# A nanobody against an Actinomycetes competence protein

The binder covers a mostly helical surface of an Actinomycetes competence protein, where small hydrophobic side chains lie among acidic ones. The sequence shown may be a single domain of that protein.

Target: MTHLSEALAHTADAAEALTVDLVDAVTTRGWRVATAESLTGGNVATVLSAAPGATSWFVGSVVSYSPEVKFGLLDVPRGPVVSAECAAQMARRTGELLGAELALALTGVGGPAPDEGEPAGTVWFAVAHPDGVRTVREVFDGDPPQVLTTAVARGLEILTAVAAHGPDAPVGHT

Starting nanobody: DVQLQESGGGLVQAGGSLRLSCAASGSIDSFALMGWWRQAPGKEREFVARILGSGSTYLADSVKGRFTISIDSAENTLALQMNRLKPEDTAVYYCFAAGFDAYWGQGTQVTVSS

Here is the predicted structure of the unmutated complex.
């Protein structure tokens, strides 16, 4: 009992801290949010579902972990999946499928080995927005669990910036 | 396992300042999220401020303009600078860090006298 209650409280606290400004941006506009995940394996969706008021704005997620799910379900052209094009298509198609004005996609190399000629820690983000699609490339340090958690936090930050200010919003660099 | 240890709490008069620090046993740069929560007597724990690995900060409305959150990578510490303190700021302040796992400190008491 105590273990379960403490775990849920920690998850809710982290989700609140990560989403406070996103929630303001999307609820002010009446927008819905979807996600398309690969390396993060549903962890972005877990954070969003625990955020305050999520039932009113978070519609769901596609976890396209395998390339075949990207090619088939999300209509990504066959080829490399660690790319701006793949991330953008994941975001756009997921938004269409789930009926969301905003969709965040993540695809990358969790490590420890490189993949597709990209160093370990490479993550492409995309945010589909009514006014366009924004892509961002980051290369994170650390082992695979660190890359995963950093990618979750960074993806939410990019999503928030685009939600608040449009696809050309400054998002900084890590 | 990472250990978080807060310091810098104490008694201060209204209008005064305190700086809280949170030392981590592991590299503080490995966390995607760090922050401060507080709990006043008889109340639920509430969010105060957080900083992301990118350096992006967010502060609760009740403390905006008075508190500042920062990371000192060289000292491997998270800090909360608290200015223009009010009696309503009296609480136990907790350091929080999350990467793959999440960790809480033991808390430090801040008491603001009128």
């Amino acid at each position: 009992m105590t273990h379960l209650s403490e775990a849920l409280a920690h998850t809710a606290d982290a989700a609140e801290a990560l989403t406070v400004d996103l929630v303001d941006a999307v609820t002010t506009r009446g927008w819905r949010v979807a996600t398309a995940e690969s390396l993060t394996g549903g962890n972005v969706a877990t954070v969003l579902s625990a955020a305050p008021g999520a039932t009113s704005w978070f519609v769901g997620s596609v976890v396209s972990y395998s390339p075949e799910v990207k090619f088939g379900l999300l209509d990504v052209p066959r080829g490399p999946v660690v790319s701006a094009e793949c991330a953008a298509q994941m975001a756009r198609r997921t938004g269409e499928l789930l009926g969301a004005e905003l969709a965040l996609a993540l695809t990358g190399v969790g490590g420890p080995a490189p993949d597709e000629g990209e160093p370990a820690g490479t993550v492409w983000f995309a945010v589909a927005h009514p006014d366009g699609v924004r892509t961002v490339r980051e290369v994170f340090d650390g082992d695979p669990p660190q890359v995963l958690t950093t990618a979750v936090a960074r993806g939410l930050e990019i999503l928030t910036a685009v939600a608040a200010h449009g696809p050309d919003a400054p998002v900084g660099h890590t | 396992d990472v250990q978080l240890q807060e310091s810098g709490g104490g008694l201060v008069q209204a209008g005064g300042s305190l700086r809280l620090s949170c030392a981590a046993s592991g590299s503080i740069d490995s966390f995607a999220l760090m922050g401060w929560w507080r709990q006043a007597p008889g109340k639920e724990r509430e969010f105060v401020a957080r900083i992301l690995g990118s350096g992006s900060t967010y502060l609760a409305d009740s403390v905006k303009g008075r508190f500042t959150i920062s990371i000192d990578s060289a000292e491997n510490t998270l800090a909360l600078q608290m200015n223009r303190l009010k009696p309503e700021d009296t609480a136990v302040y907790y350091c929080f860090a999350a990467g793959f796992d999440a960790y809480w400190g033991q808390g430090t008491q801040v008491t603001v006298s009128s």

Numbering runs sequentially along each chain and follows no antibody scheme. Every structure and effect on binding described here comes from computation, with no experiment behind it. Each step makes substitutions in the working design, the best nanobody so far.

## CDR2 and its neighbours

Problem: In CDR2, Arg50 forms a salt bridge with the target's Asp21 and hydrogen-bonds to the Ala17 backbone, while Tyr58 rests on Val20 and Asp21. What would you expect R50I with Y58P to do to binding?

Solution: Probably weaken it. Ile50 lies against the target's Ala17 and Leu18, Pro58 only grazes the helix, and the binder's Leu33 loses its contacts. Hydrophobic packing apparently cannot replace the polar bonds and aromatic cover.

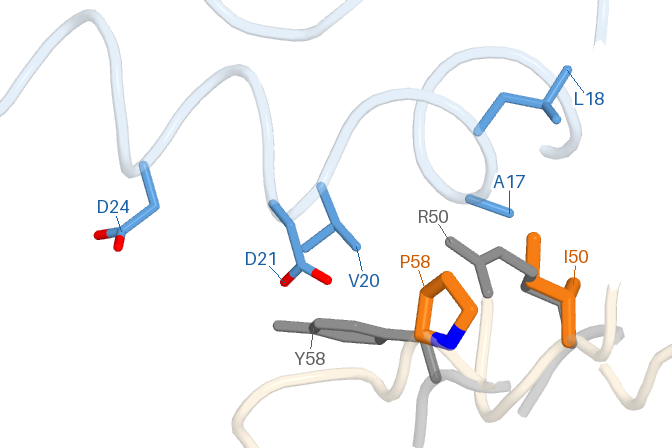
R50I and Y58P near the target's Ala17, Val20 and Asp21, with old side chains gray, new ones orange and target residues blue. Dashes in these pictures mark polar contacts in a single prediction; the discussion ignores those that don't recur across predictions.

Problem: Leu33 in CDR1 sits on the target's Ala14 and Ala17, and Tyr58 on Val20 and Asp21. With L33W and Y58I, does the modelled binder hold on any differently?

Solution: Yes, it is predicted to hold far less well. No reliable pose emerges, so crowding by tryptophan and loss of the tyrosine ring both remain possible causes.

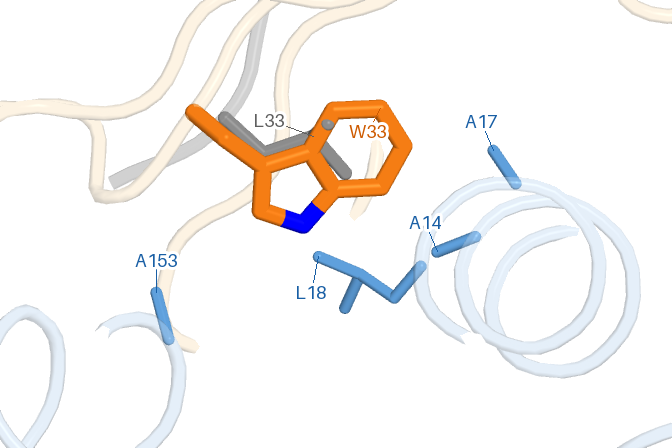
L33W beside the target's Ala14, Ala17 and Leu18.

Problem: Ser56 in CDR2 hydrogen-bonds to the target's Glu157, and Ala102 in CDR3 touches His10. Is the S56P, A102H variant predicted to be a stronger binder?

Solution: No, a much weaker one, with no dependable placement. Proline cannot donate that hydrogen bond and may distort the loop, though histidine could share the blame.

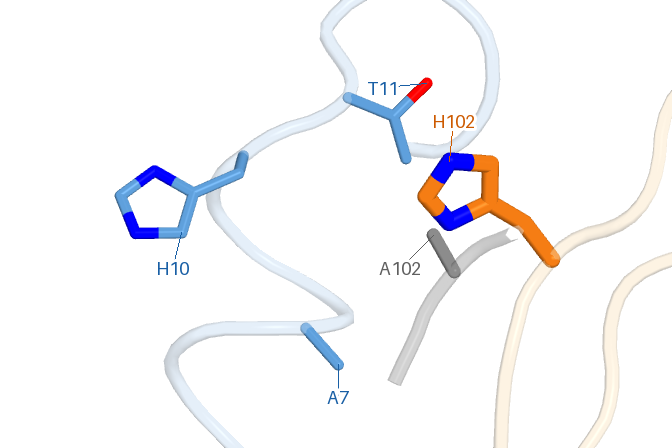
A102H near the target's Ala7, His10 and Thr11.

Problem: Asp29 in CDR1 makes no steady target contact, and Ser56 bonds to the target's Glu157. Is predicted binding better, worse or the same with D29S and S56N?

Solution: Better, and both substitutions enter the working design. Asn56 keeps the hydrogen bond and also presses against Glu157, while Ser29 makes no lasting contact. The added packing may help, as may shedding a negative charge near an acidic target.

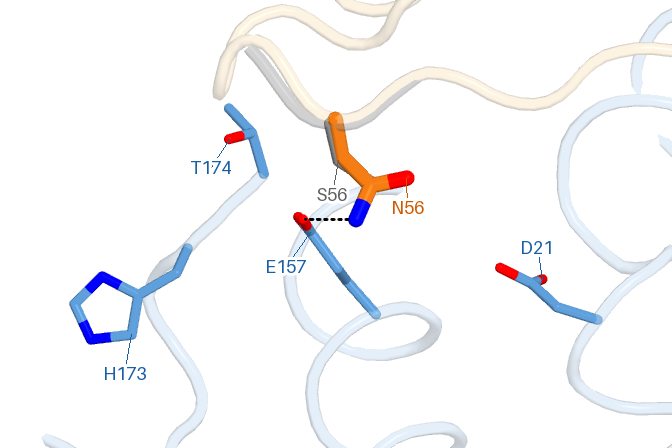
S56N with the target's Asp21, Glu157, His173 and Thr174.

Problem: Leu52 in CDR2 leans on the target's Glu157, and Phe96 in CDR3 on Ala14. What happens to binding with L52F and F96M?

Solution: Predicted binding drops sharply, and the model cannot settle on a complex. A rigid ring may fit poorly at 52, but this pair alone cannot identify the cause.

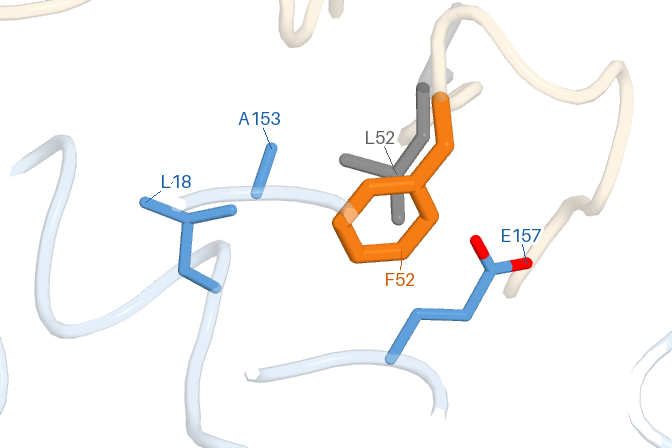
L52F near the target's Leu18, Ala153 and Glu157.

Problem: Arg50 holds the target's Ala17 and Asp21, and Tyr58 covers Val20 and Asp21. What would you expect from R50K with Y58F?

Solution: Probably much weaker binding, with no trustworthy pose. Although a positive charge and a ring remain, arginine's branched hydrogen-bonding tip or tyrosine's hydroxyl may matter.

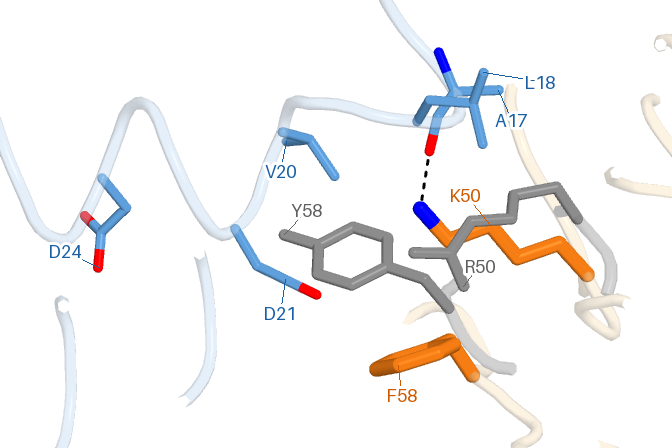
R50K and Y58F near the target's Ala17, Val20, Asp21 and Asp24.

## Around the central helix and its flanks

Problem: Ser30 in CDR1 just brushes the target's Gln146, and Ala102 touches His10. Do S30H and A102L change the modelled hold?

Solution: Yes, it becomes far weaker. His30 meets the target's Gln146, Leu102 contacts His10 and Ala14, and framework Trp37 trades Ala17 for Glu16. The larger side chains may nudge the binder out of position, but the contacts do not clearly explain so large a loss.

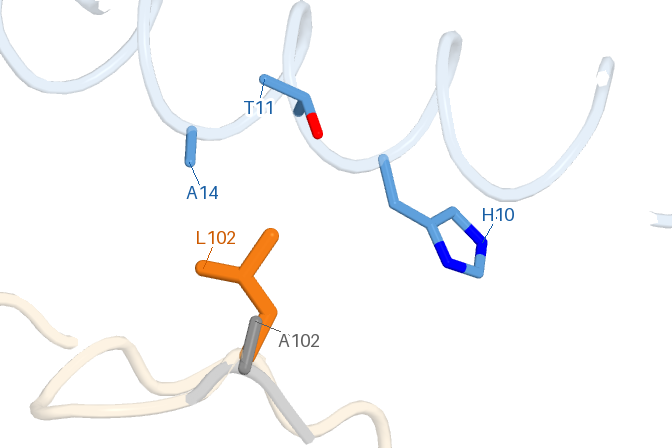
A102L beside the target's His10, Thr11 and Ala14.

Problem: Arg50 lies across the target's Ala17 and reaches Asp21. Is the R50G variant a stronger binder in the model?

Solution: No, it is predicted to be far weaker and cannot be placed with confidence. This lone substitution implicates arginine directly, since glycine supplies none of its side-chain packing or polar bonds.

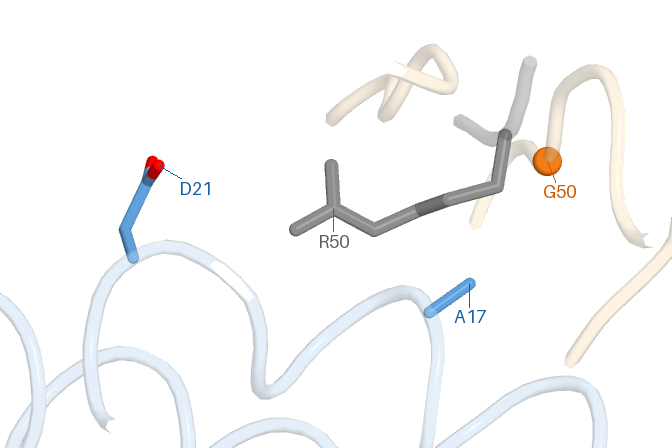
R50G opposite the target's Ala17 and Asp21.

Problem: Ser54 in CDR2 hydrogen-bonds to the target's Glu157, while Arg50 bonds to Ala17 and Asp21. Is R50G with S54Y predicted to bind better, worse or the same?

Solution: Far worse, again without a credible pose. R50G does comparable damage alone, so we learn only that tyrosine does not rescue it.

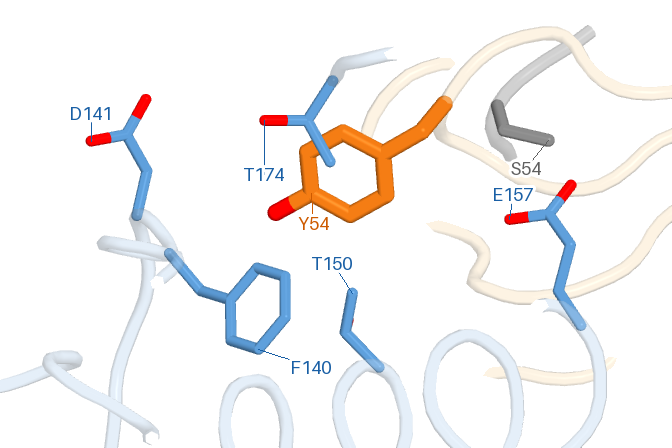
S54Y near the target's Phe140, Thr150 and Glu157.

Problem: Ser54 and Asn56 both hydrogen-bond to the target's Glu157. What happens to binding with S54R and N56Y?

Solution: Computed binding falls steeply, and no convincing complex forms. Arginine could in principle pair with glutamate, but compact donors may suit this spot better than bulky ones.

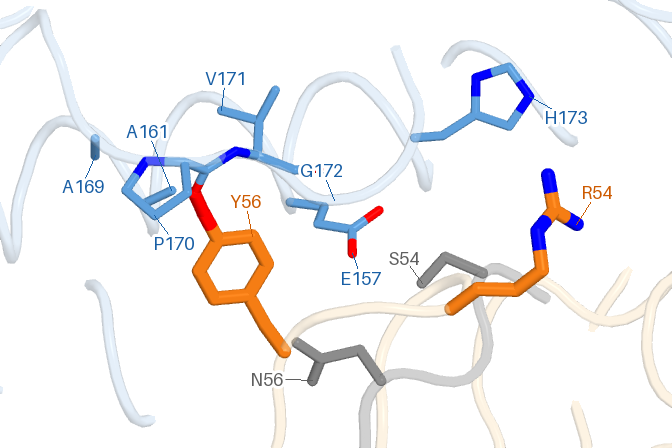
S54R and N56Y near the target's Glu157, Ala161 and His173.

Problem: Arg50 spans the target's Ala17 backbone and Asp21 side chain. What would you expect R50T to do?

Solution: Probably weaken binding greatly, leaving the pose uncertain. Threonine is polar, but it is uncharged and presumably too short to make arginine's bonds.

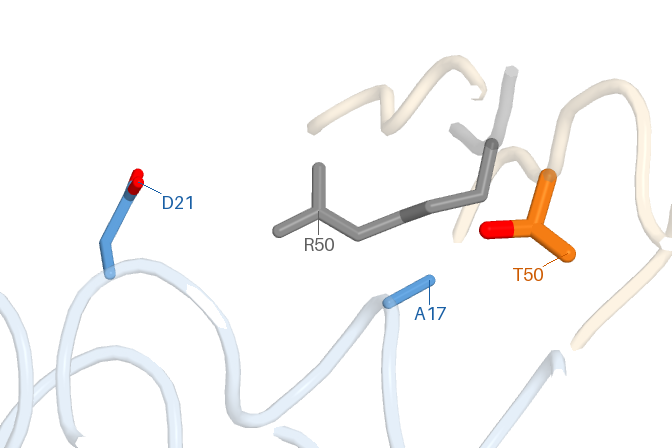
R50T opposite the target's Ala17 and Asp21.

Problem: Leu33 nestles against the target's Ala14, Ala17 and Leu18, and Tyr58 against Val20 and Asp21. With L33W and Y58M, does the modelled hold change?

Solution: Yes, it weakens greatly. Trp33 meets the same residues as leucine, while Met58 keeps only Val20. New contacts appear at the target's Glu16, Gln146 and Thr150, but the Arg50 salt bridge breaks and the binder's Phe96 and Trp104 leave Ala14 and Asp13. Tryptophan may wedge the surfaces apart, although both variants containing it also lack Tyr58.

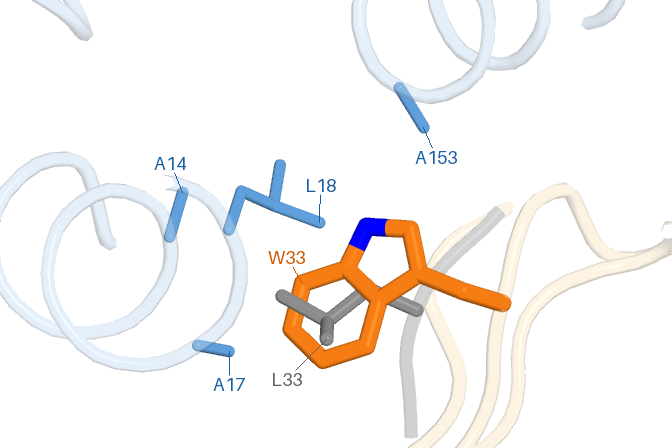
L33W with the target's Ala14, Ala17, Leu18 and Ala153.

Problem: Arg50 engages the target's Ala17 and Asp21, and Phe96 covers Ala14. Does R50L with F96H give a stronger predicted binder?

Solution: No, a far weaker one whose position is unresolved. Losing arginine is probably explanation enough, so histidine's effect stays unknown.

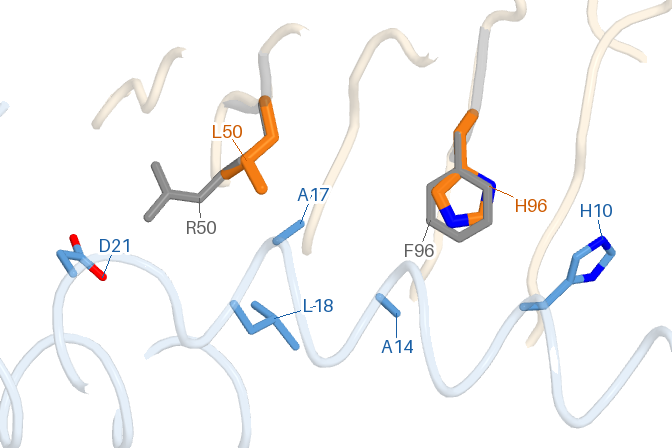
R50L and F96H, laid onto the working design's pose, near the target's Ala14, Ala17 and Asp21.

## CDR3 and the target's N-terminal stretch

Problem: In CDR3, Gly99 skims the target's Thr149 and Ala102 touches His10. Is predicted binding better, worse or the same with G99Y and A102Q?

Solution: Much worse, and no reliable pose is found. The loop may need glycine's flexibility or small size, but glutamine's part cannot be separated.

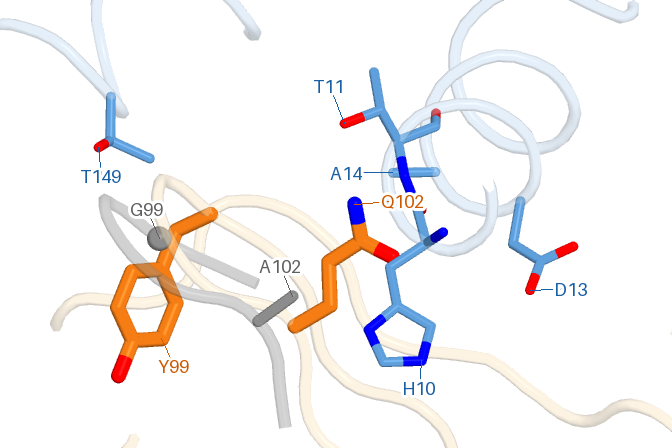
G99Y and A102Q near the target's His10, Thr11, Ala14 and Thr149.

Problem: Phe100 in CDR3 lies on the target's Pro145 and Thr149, and Ala102 on His10. What happens to binding with F100L and A102E?

Solution: Predicted binding stays about level, and the working design is unchanged. Leu100 contacts the target's Ala7 and Pro145, and Glu102 hydrogen-bonds to Thr11. The backbones of the binder's Gly99 and Ser30 bond to Ala9 and Gln146, while framework Trp104 lets go of His10. Gains and losses seem to cancel.

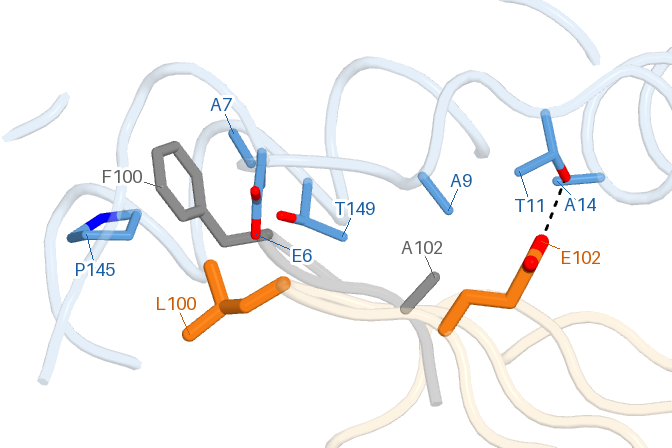
F100L and A102E with the target's Ala7, Ala9, Thr11, Pro145 and Thr149.

Problem: Phe96 rests on the target's Ala14, and Ala102 on His10. What would you expect F96M with A102V to do?

Solution: Probably strengthen binding, and both substitutions are carried forward. Met96 still covers Ala14. Val102 packs against the target's Leu8 and Thr11 and forms a backbone hydrogen bond with Glu6. The binder's Ala98 touches Leu8 and Phe100 bonds to its backbone, while Trp104 loses His10.

Valine favors an extended backbone, which may help CDR3 pair with this stretch, though neither substitution is tested alone. Methionine's acceptance here also suggests that L52F caused the trouble in their earlier pairing.

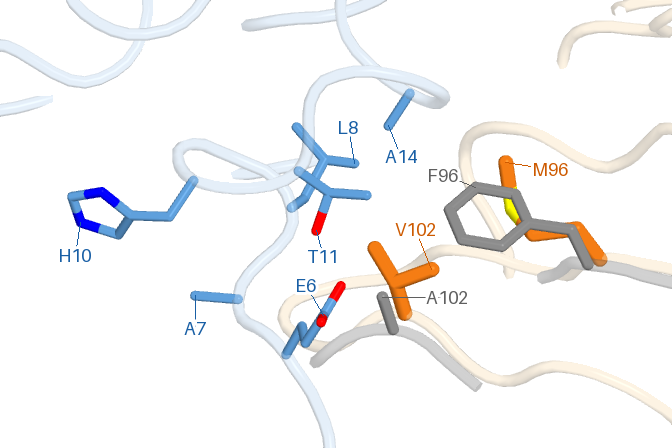
F96M and A102V with the target's Glu6, Leu8, Thr11 and Ala14.

Problem: Phe100 now bonds to the target's Leu8 through its backbone and sits on Pro145 and Thr149. Does F100P change the modelled hold?

Solution: Yes, the binder is predicted to hold on better, and the substitution is kept. Pro100 retains the Leu8 bond and rests on Pro145 and Gln146, although the binder's Asn56 loses its hydrogen bond to Glu157. Proline may stiffen the loop in its bound shape, and an aromatic ring appears unnecessary here.

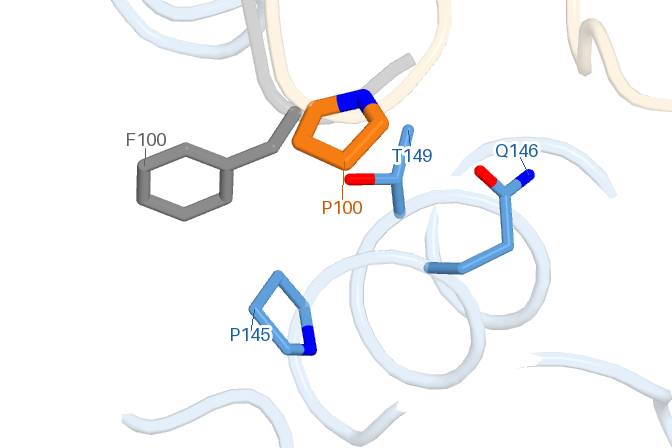
F100P beside the target's Pro145, Gln146 and Thr149.

## What the target wants from a binder

The best design overall carries D29S, S56N, F96M, F100P and A102V. It has a confidently modelled interface and is predicted to bind far better than the starting nanobody.

Final nanobody: DVQLQESGGGLVQAGGSLRLSCAASGSISSFALMGWWRQAPGKEREFVARILGSGNTYLADSVKGRFTISIDSAENTLALQMNRLKPEDTAVYYCMAAGPDVYWGQGTQVTVSS

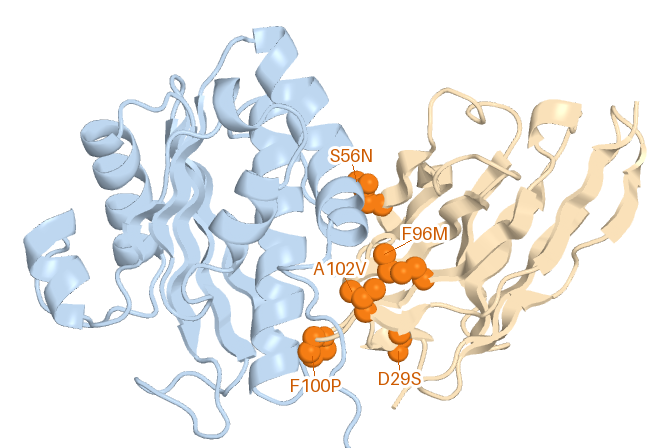
The final complex, with the target pale blue, the binder pale orange and side chains that differ from the start as orange spheres.

The predictions favor arginine at binder position 50, linking the target's Ala17 backbone and Asp21. Every variant lacking it fares worse. They also favor keeping Tyr58, which covers Val20 and ends up hydrogen-bonded to Asp24, although it is never replaced alone.

The target's Ala14, Ala17 and Leu18 suit hydrophobic partners such as Leu33 and Met96, supported by framework Trp37 and Phe47. Its Asp13 pairs with the binder's Arg45 and touches Trp37 and Trp104. Around the target's Glu157, the predictions favor Leu52 and compact polar residues at 54 and 56.

In CDR3, they favor proline at 100 and valine at 102, with backbone bonds to the target's Leu8 and Glu6. They argue against added bulk at 30, 33, 52, 54 and 99, though that evidence comes only from paired substitutions. Above all, they warn against gaining peripheral contacts at the cost of the central salt bridge.